Designing a minibinder against a DUF2442 domain-containing protein

The target is a DUF2442 domain-containing protein from Cytophagales.

Target sequence: MAEIENFEVLENYYIRFRFTDGLEKLIDFKPYIKDNPITKPLADFDYFKQVHLYERGSGIYWPNGYDFDPTYLRDYVEGEILAKA

Starting binder sequence: MKLKEISEKEFKKLLKKIKKVLKNEDPEEVMIELVKLIRELKKYKGKYEKKMDKLIKLMRDVRDALFFGDEEAYKKAKKKLKKYVKEVEKELQ

Backbone model:
Amino acid sequence: MAEIENFEVLENYYIRFRFTDGLEKLIDFKPYIKDNPITKPLADFDYFKQVHLYERGSGIYWPNGYDFDPTYLRDYVEGEILAKA
Amino acid sequence: MKLKEISEKEFKKLLKKIKKVLKNEDPEEVMIELVKLIRELKKYKGKYEKKMDKLIKLMRDVRDALFFGDEEAYKKAKKKLKKYVKEVEKELQ
């Protein structure tokens, strides 16, 4: 089971993740910012930086509840999210 | 972060809320309500954790299909979530 050890918010809406098995992923979050009331706030970078880690590294979430499961993040492949949405 | 135990009565109420959200025909309202329900389920641990994890995964699938405007993914994800809710309700009888 994938668990997030830590993450770092970087410029241009990237987040770097380290998983407990030592894997690191660098993920571009711009594709997830859509014109809807849940994801649109992410376009405000001060809001984007307010991302938090669930207990036991079981995902990340923003203040409005938008979240990502850790297996999804660990399995992330560049461009894949656009093909599978 | 401090997680809570959920009673069977409270869990049945959450299942009813999920079913009600899935009857809503306004996709933005469904998005918003699913985000709220996922957040609520993430507060709990214990007896129903495995069932809750699967409900959360299935709700995220519906939510994401709506974010991306994928009508076929939405119909498939909704069907899977409805089916699993019925299975959980049956197991609680």

All structures and binding outcomes described here are computed predictions, not measurements.

1. Is the E49Q variant a stronger binder than the starting design? No, the two are predicted to be about equivalent. E49, in the binder's third helix, forms a salt bridge with target R56, whereas the uncharged glutamine finds no lasting partner. That bridge apparently contributes little. The starting design remains the current lead, on which the next trial builds.

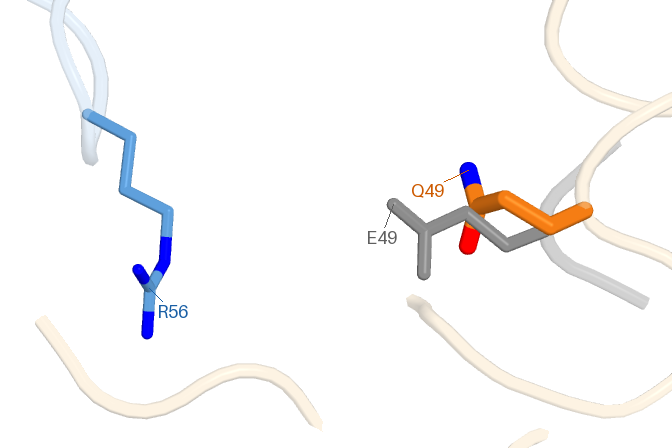
E49Q beside target R56, with the old side chain in gray, the new one in orange and the target in blue. Throughout, dashed lines are the polar contacts of just the one model drawn; the discussion ignores those that don't recur across predictions.

2. With R63D, does the binder become less sticky toward the target? Yes, it is predicted to be less sticky, and the substitution is dropped. From the third helix, binder R63 rests against target Y66, hydrogen-bonds to the backbone of target D67 and forms a salt bridge with its side chain. Aspartate keeps none of this, plausibly because it is short and carries the same charge as D67.

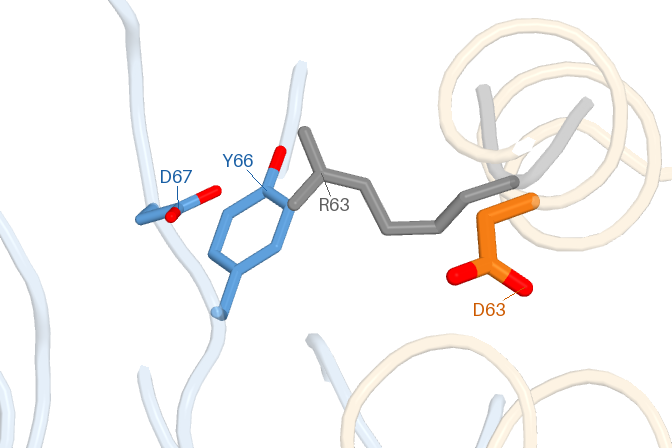
R63D with target Y66 and D67.

3. Would the V35N variant outcompete the current lead for the target? No, it is expected to lose by a wide margin, so valine stays. V35, in the binder's second helix, sits against target I38 and G65. Asparagine keeps only G65, and binder F67 shifts from target N36 and I38 toward Y32 and K34. A polar amide seems poorly suited to this close, largely nonpolar spot.

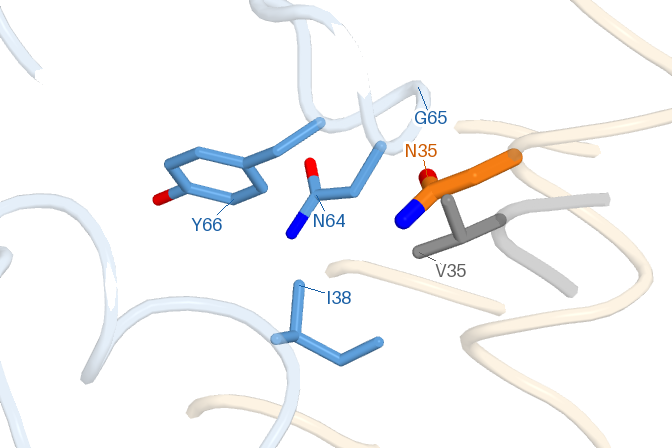
V35N among target I38, N64, G65 and Y66.

4. How would you characterise the impact of V35T on the bound state? Its modelled stability is essentially unaltered, and the current lead stands. Threonine has nearly the same branched shape as valine and preserves the contacts with target I38 and G65. Set beside asparagine, it suggests that some polarity is tolerable here if the shape is maintained.

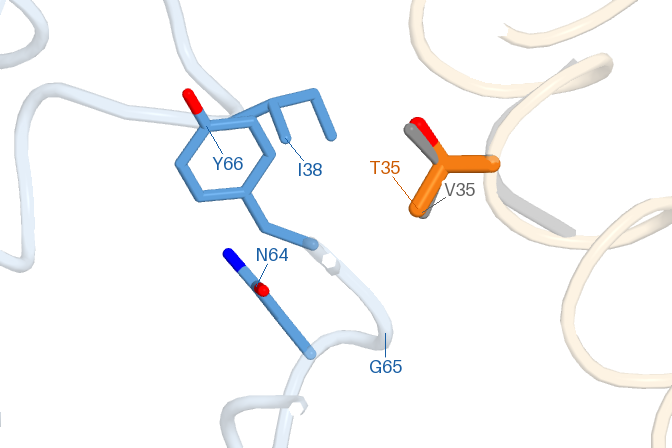
V35T among target I38, N64, G65 and Y66.

5. Weaker or stronger: the binder with R63A? Far weaker, by prediction, so arginine is retained. Alanine cannot supply the hydrogen bond and salt bridge to target D67, and offers little surface to target Y66. The variant has no reliably modelled position on the target. Since alanine adds no negative charge, the loss of arginine itself appears enough to do the damage.

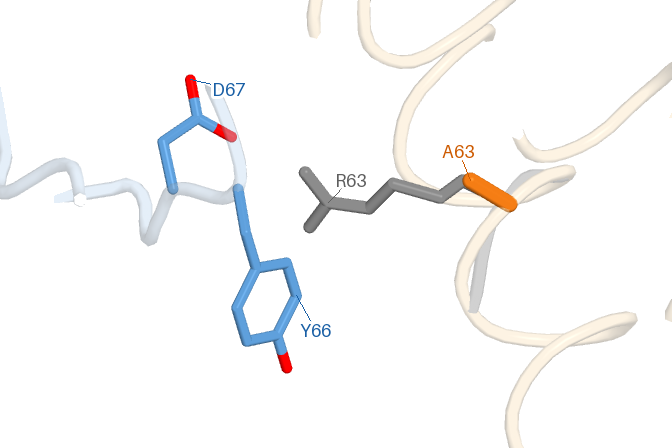
R63A laid onto the earlier design's pose, with target Y66 and D67.

6. How does M1K/R60M/F67Y change binding to the target? It severely erodes predicted binding and is discarded. In the current lead, binder M1 touches target Y61, binder R60 pairs with target D67 and lies against D69, and binder F67 meets target N36, I38, T39 and Y66. No dependable arrangement emerges for the variant. Removing a positive charge beside the aspartates may hurt, but the three substitutions cannot be judged separately.

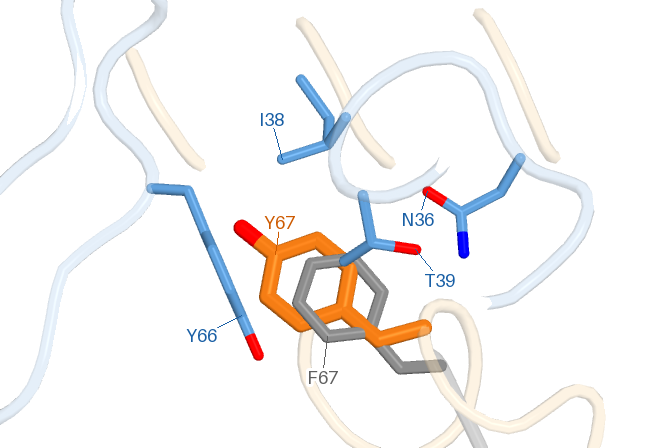
F67Y with target N36, I38, T39 and Y66.

7. Is the F68V variant a stronger binder than the current lead? Yes, it is predicted to be stronger, and it becomes the current lead. F68, in the binder's third helix, leans on target Y32 and K34, while valine only grazes K34. Elsewhere, binder M31 gains contact with target P37. Removing the bulky ring may let the binder settle more comfortably, though the contacts alone do not explain the gain.

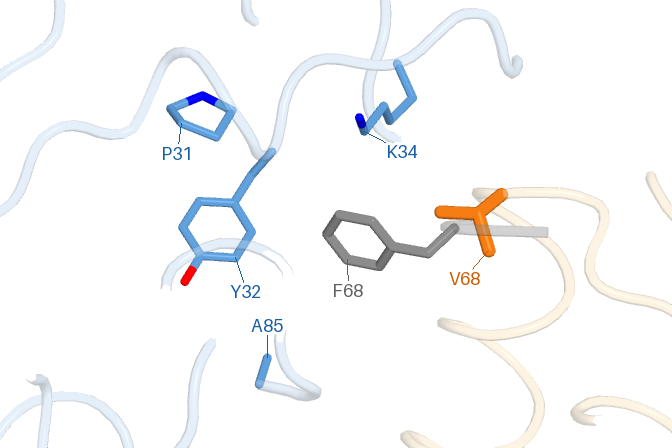
F68V with target P31, Y32, K34 and A85.

8. With F67I, does the binder become less sticky toward the target? No, it is computed to be about equally sticky, so phenylalanine stays. Isoleucine keeps target N36 and T39 but gives up I38 and Y66, and binder M31 loses touch with target P37. An aromatic ring seems unnecessary at binder position 67, where a smaller hydrophobic group serves about as well.

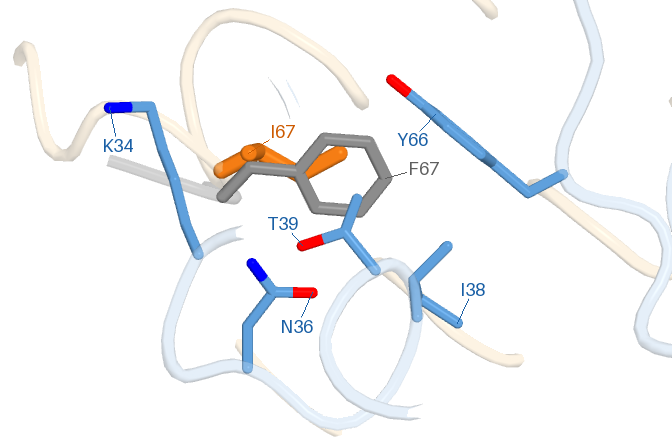
F67I with target K34, N36, I38, T39 and Y66.

9. Would the R63Q variant outcompete the current lead for the target? No, it is predicted to lose heavily and is set aside. Arginine's contacts with target Y66 and D67 give way to a complex too uncertain to interpret. Glutamine can donate hydrogen bonds, but it is shorter and neutral, so polarity alone appears insufficient opposite D67.

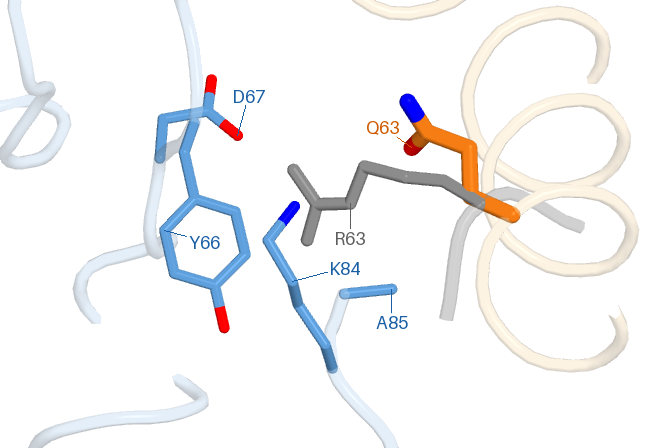
R63Q with target Y66, D67, K84 and A85.

10. What is the impact of M1N/V35A/D61N on the bound state? The modelled bound state is stabilised, and all three substitutions enter the current lead. Binder positions 1 and 61 only brush target E55 and K84, respectively, both before and after. Alanine at position 35 keeps target G65 and releases I38, which binder R63 now reaches. Binder R39 trades a hydrogen bond to the backbone of target P63 for one to target Y61, against which it also rests. A smaller residue at 35 may let the helix seat better, although this trial does not isolate it.

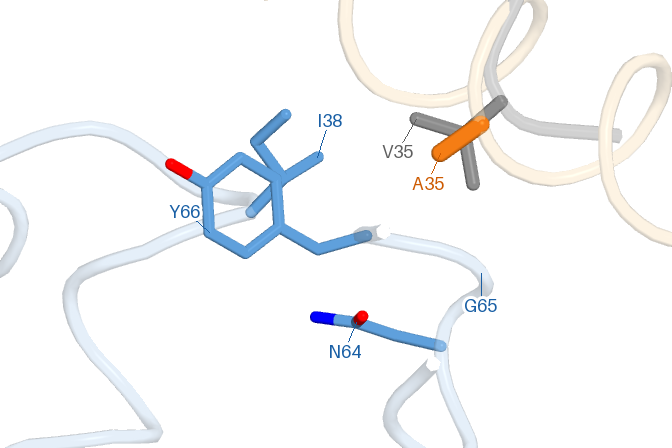
V35A among target I38, N64, G65 and Y66.

11. Weaker or stronger: the binder with I38L/D64S? Much weaker in the prediction, and neither substitution is kept. The binder's own I38, in its second helix, makes only glancing contact with target Y54 and D67, while binder D64, in the third helix, lies against target L82. The variant cannot be placed on the target with confidence. These modest contacts do not explain so large a loss, and either substitution could be responsible.

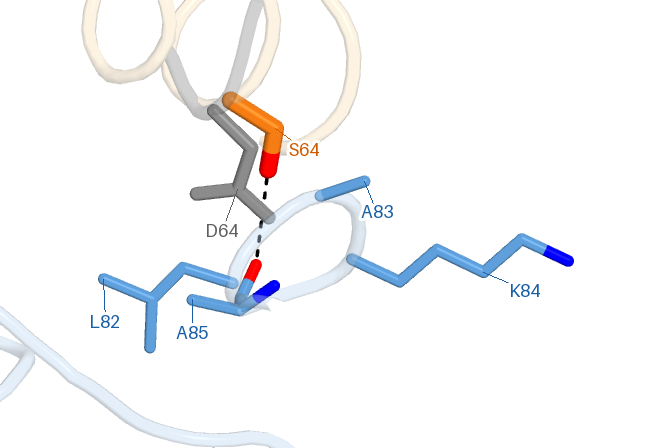
D64S with target L82, A83, K84 and A85.

12. Briefly, how does M31Q change binding to the target? It sharply erodes computed binding, so methionine remains. From the second helix, binder M31 nestles against target N36 and I38. Glutamine merely skims I38, and a new contact between that residue and binder A35 does not compensate. The two side chains are similar in length, which points to methionine's nonpolar character as the useful feature.

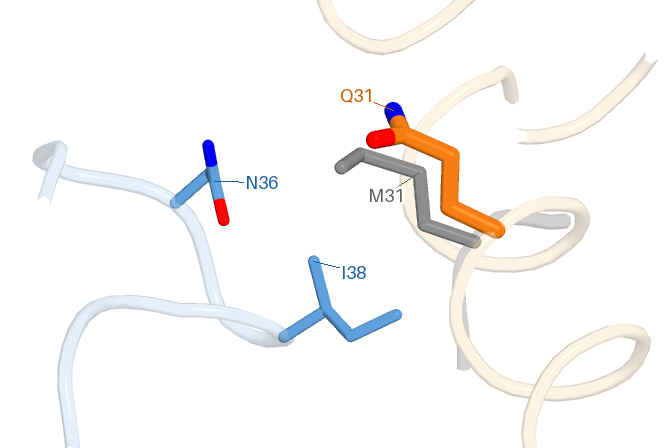
M31Q with target N36 and I38.

13. Is the E28D/N61D variant a stronger binder than the current lead? No, they are predicted to be roughly equivalent, and the current lead is unchanged. Binder position 28, in the second helix, touches target P37 with either acidic side chain. Restoring aspartate at binder position 61 removes only a faint contact with target K84. Unless the two effects cancel, D61N probably contributes little to the gain in trial 10.

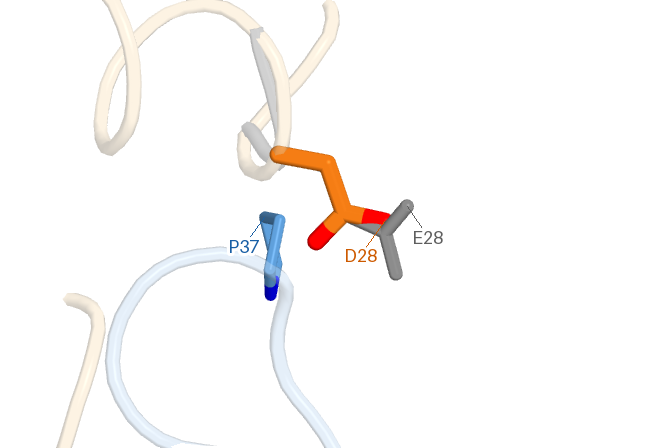
E28D beside target P37.

14. With M31F/A35V/F67Y, does the binder become less sticky toward the target? Yes, it is modelled as less sticky, and the set is rejected. Binder F31 meets target I38 and Y66 but loses N36, while binder V35 adds target I38 and Y66 to its contact with G65. Binder Y67 makes new hydrogen bonds to target T39 and the backbone of Y32 and K34. However, the binder shifts, separating its L3 from target E55 and its E28 from target P37, and breaking the hydrogen bond from its R39 to target Y61. The combined bulk may force a poorer fit despite the new bonds.

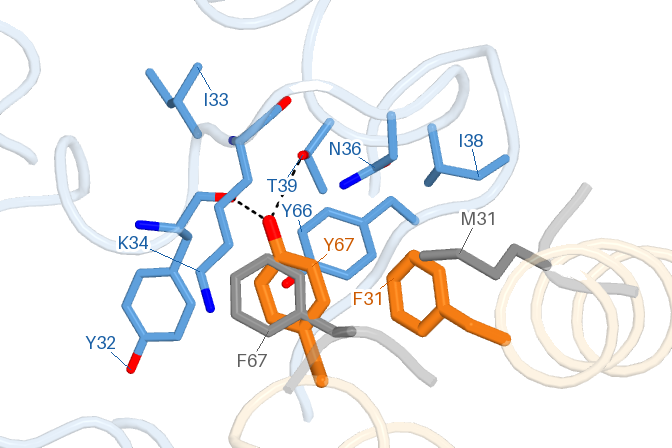
F67Y and M31F with target Y32, I33, K34, N36, I38, T39 and Y66.

15. Would the A35T variant outcompete the current lead for the target? No, it is expected to fall far behind, so alanine stays. Threonine reaches target I38 as well as G65, and binder F67 gains contacts too. Yet binder M31 loses target I38, binder L3 loses target E55, and binder R39 no longer hydrogen-bonds to target Y61. In trial 4 threonine replaces the similarly sized valine, whereas here it adds bulk, which supports a preference for a small side chain.

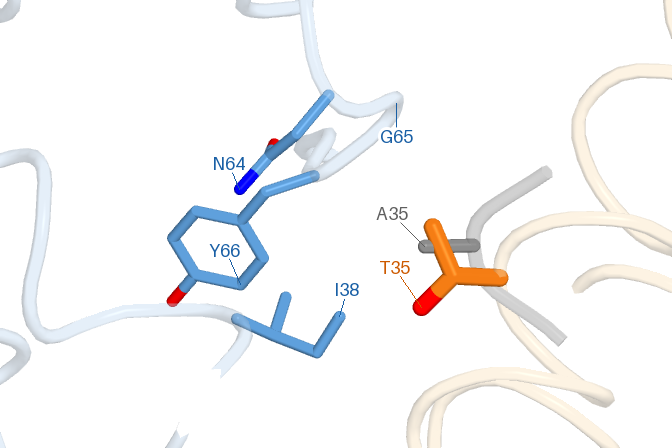
A35T among target I38, N64, G65 and Y66.

16. How would you describe the effect of R39K/F67I on the bound state? It is predicted to be stabilised, and this variant becomes the current lead. In the binder's second helix, K39 still lies against target Y61, but now hydrogen-bonds to the backbone of target P63 instead and also touches G65. Binder position 67 leaves target Y32, K34, T39 and L82 for I38. Binder L3, M31 and A35 gain target R56, P37 and I38, respectively. F67I alone makes little difference in trial 8, but the design has since changed, so neither substitution can take sole credit.

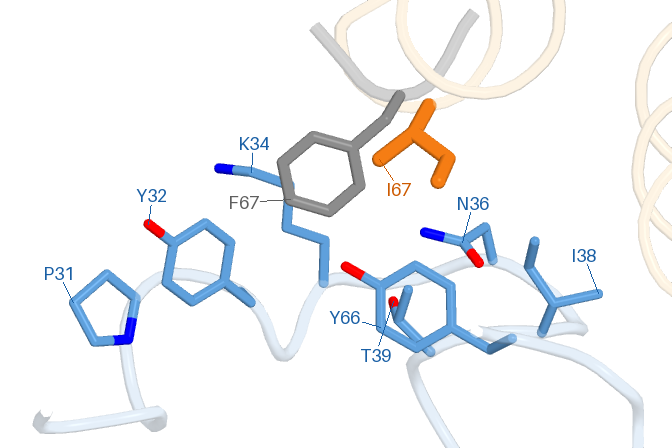
F67I with target P31, Y32, K34, N36, I38, T39 and Y66.

17. Weaker or stronger: the binder with N1K/M31K/R63K? Far weaker, according to the prediction, and the current lead stands. Before the change, binder N1 touches target E55 and hydrogen-bonds to it through its own backbone, binder M31 covers target N36, P37 and I38, and binder R63 engages target I38, Y66 and D67. Afterwards no trustworthy bound arrangement is found. Lysine puts a charge into a mostly nonpolar contact at 31 and lacks arginine's broad hydrogen-bonding group at 63. Either could matter, but no substitution is isolated here.

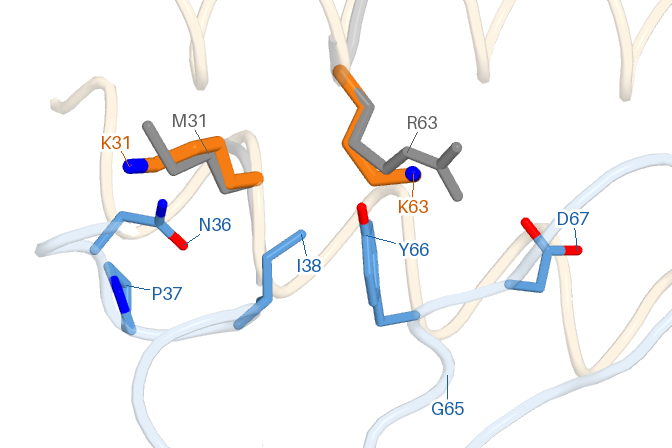
R63K and M31K laid onto the earlier design's pose, with target N36, P37, I38, G65, Y66 and D67.

The best design overall comes from trial 16. It carries M1N/V35A/R39K/D61N/F67I/F68V and is predicted to bind far better than the starting design, with a confidently modelled interface.

Final binder sequence: NKLKEISEKEFKKLLKKIKKVLKNEDPEEVMIELAKLIKELKKYKGKYEKKMDKLIKLMRNVRDALIVGDEEAYKKAKKKLKKYVKEVEKELQ

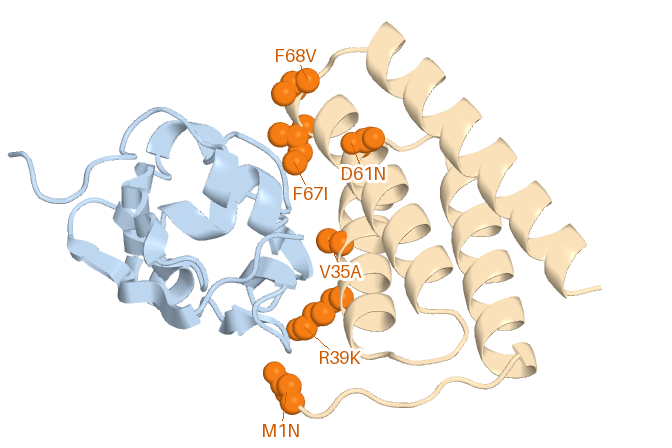
The whole final complex, with the target in pale blue, the binder in pale orange and the side chains that differ from the start as orange spheres.

For this target, the predictions most clearly favor arginine at binder position 63, where it bonds to target D67 and lies against I38 and Y66. Aspartate, alanine and glutamine each fare worse there. They also favor nonpolar side chains around target I38: methionine at binder position 31, a small alanine at 35 facing target G65, and isoleucine at 67, where phenylalanine is also workable. At binder position 68, valine is preferred to phenylalanine, although it makes less contact.

Around this core, the best model places binder K39 by target Y61 and P63, binder K42 by target Y54 and S58, and binder R60 in salt bridges with target D67 and D69. Binder N1 and L3 meet target E55, and binder I32 meets target P37. None of these positions is tested alone. Binder E49 appears tolerant of glutamine, and E28 probably of aspartate.

The predictions argue against replacing binder R63, putting a polar residue at 31, enlarging 35, or combining I38L with D64S. They favor a compact fit around target I38 and G65 over added bulk, even when that bulk brings new contacts.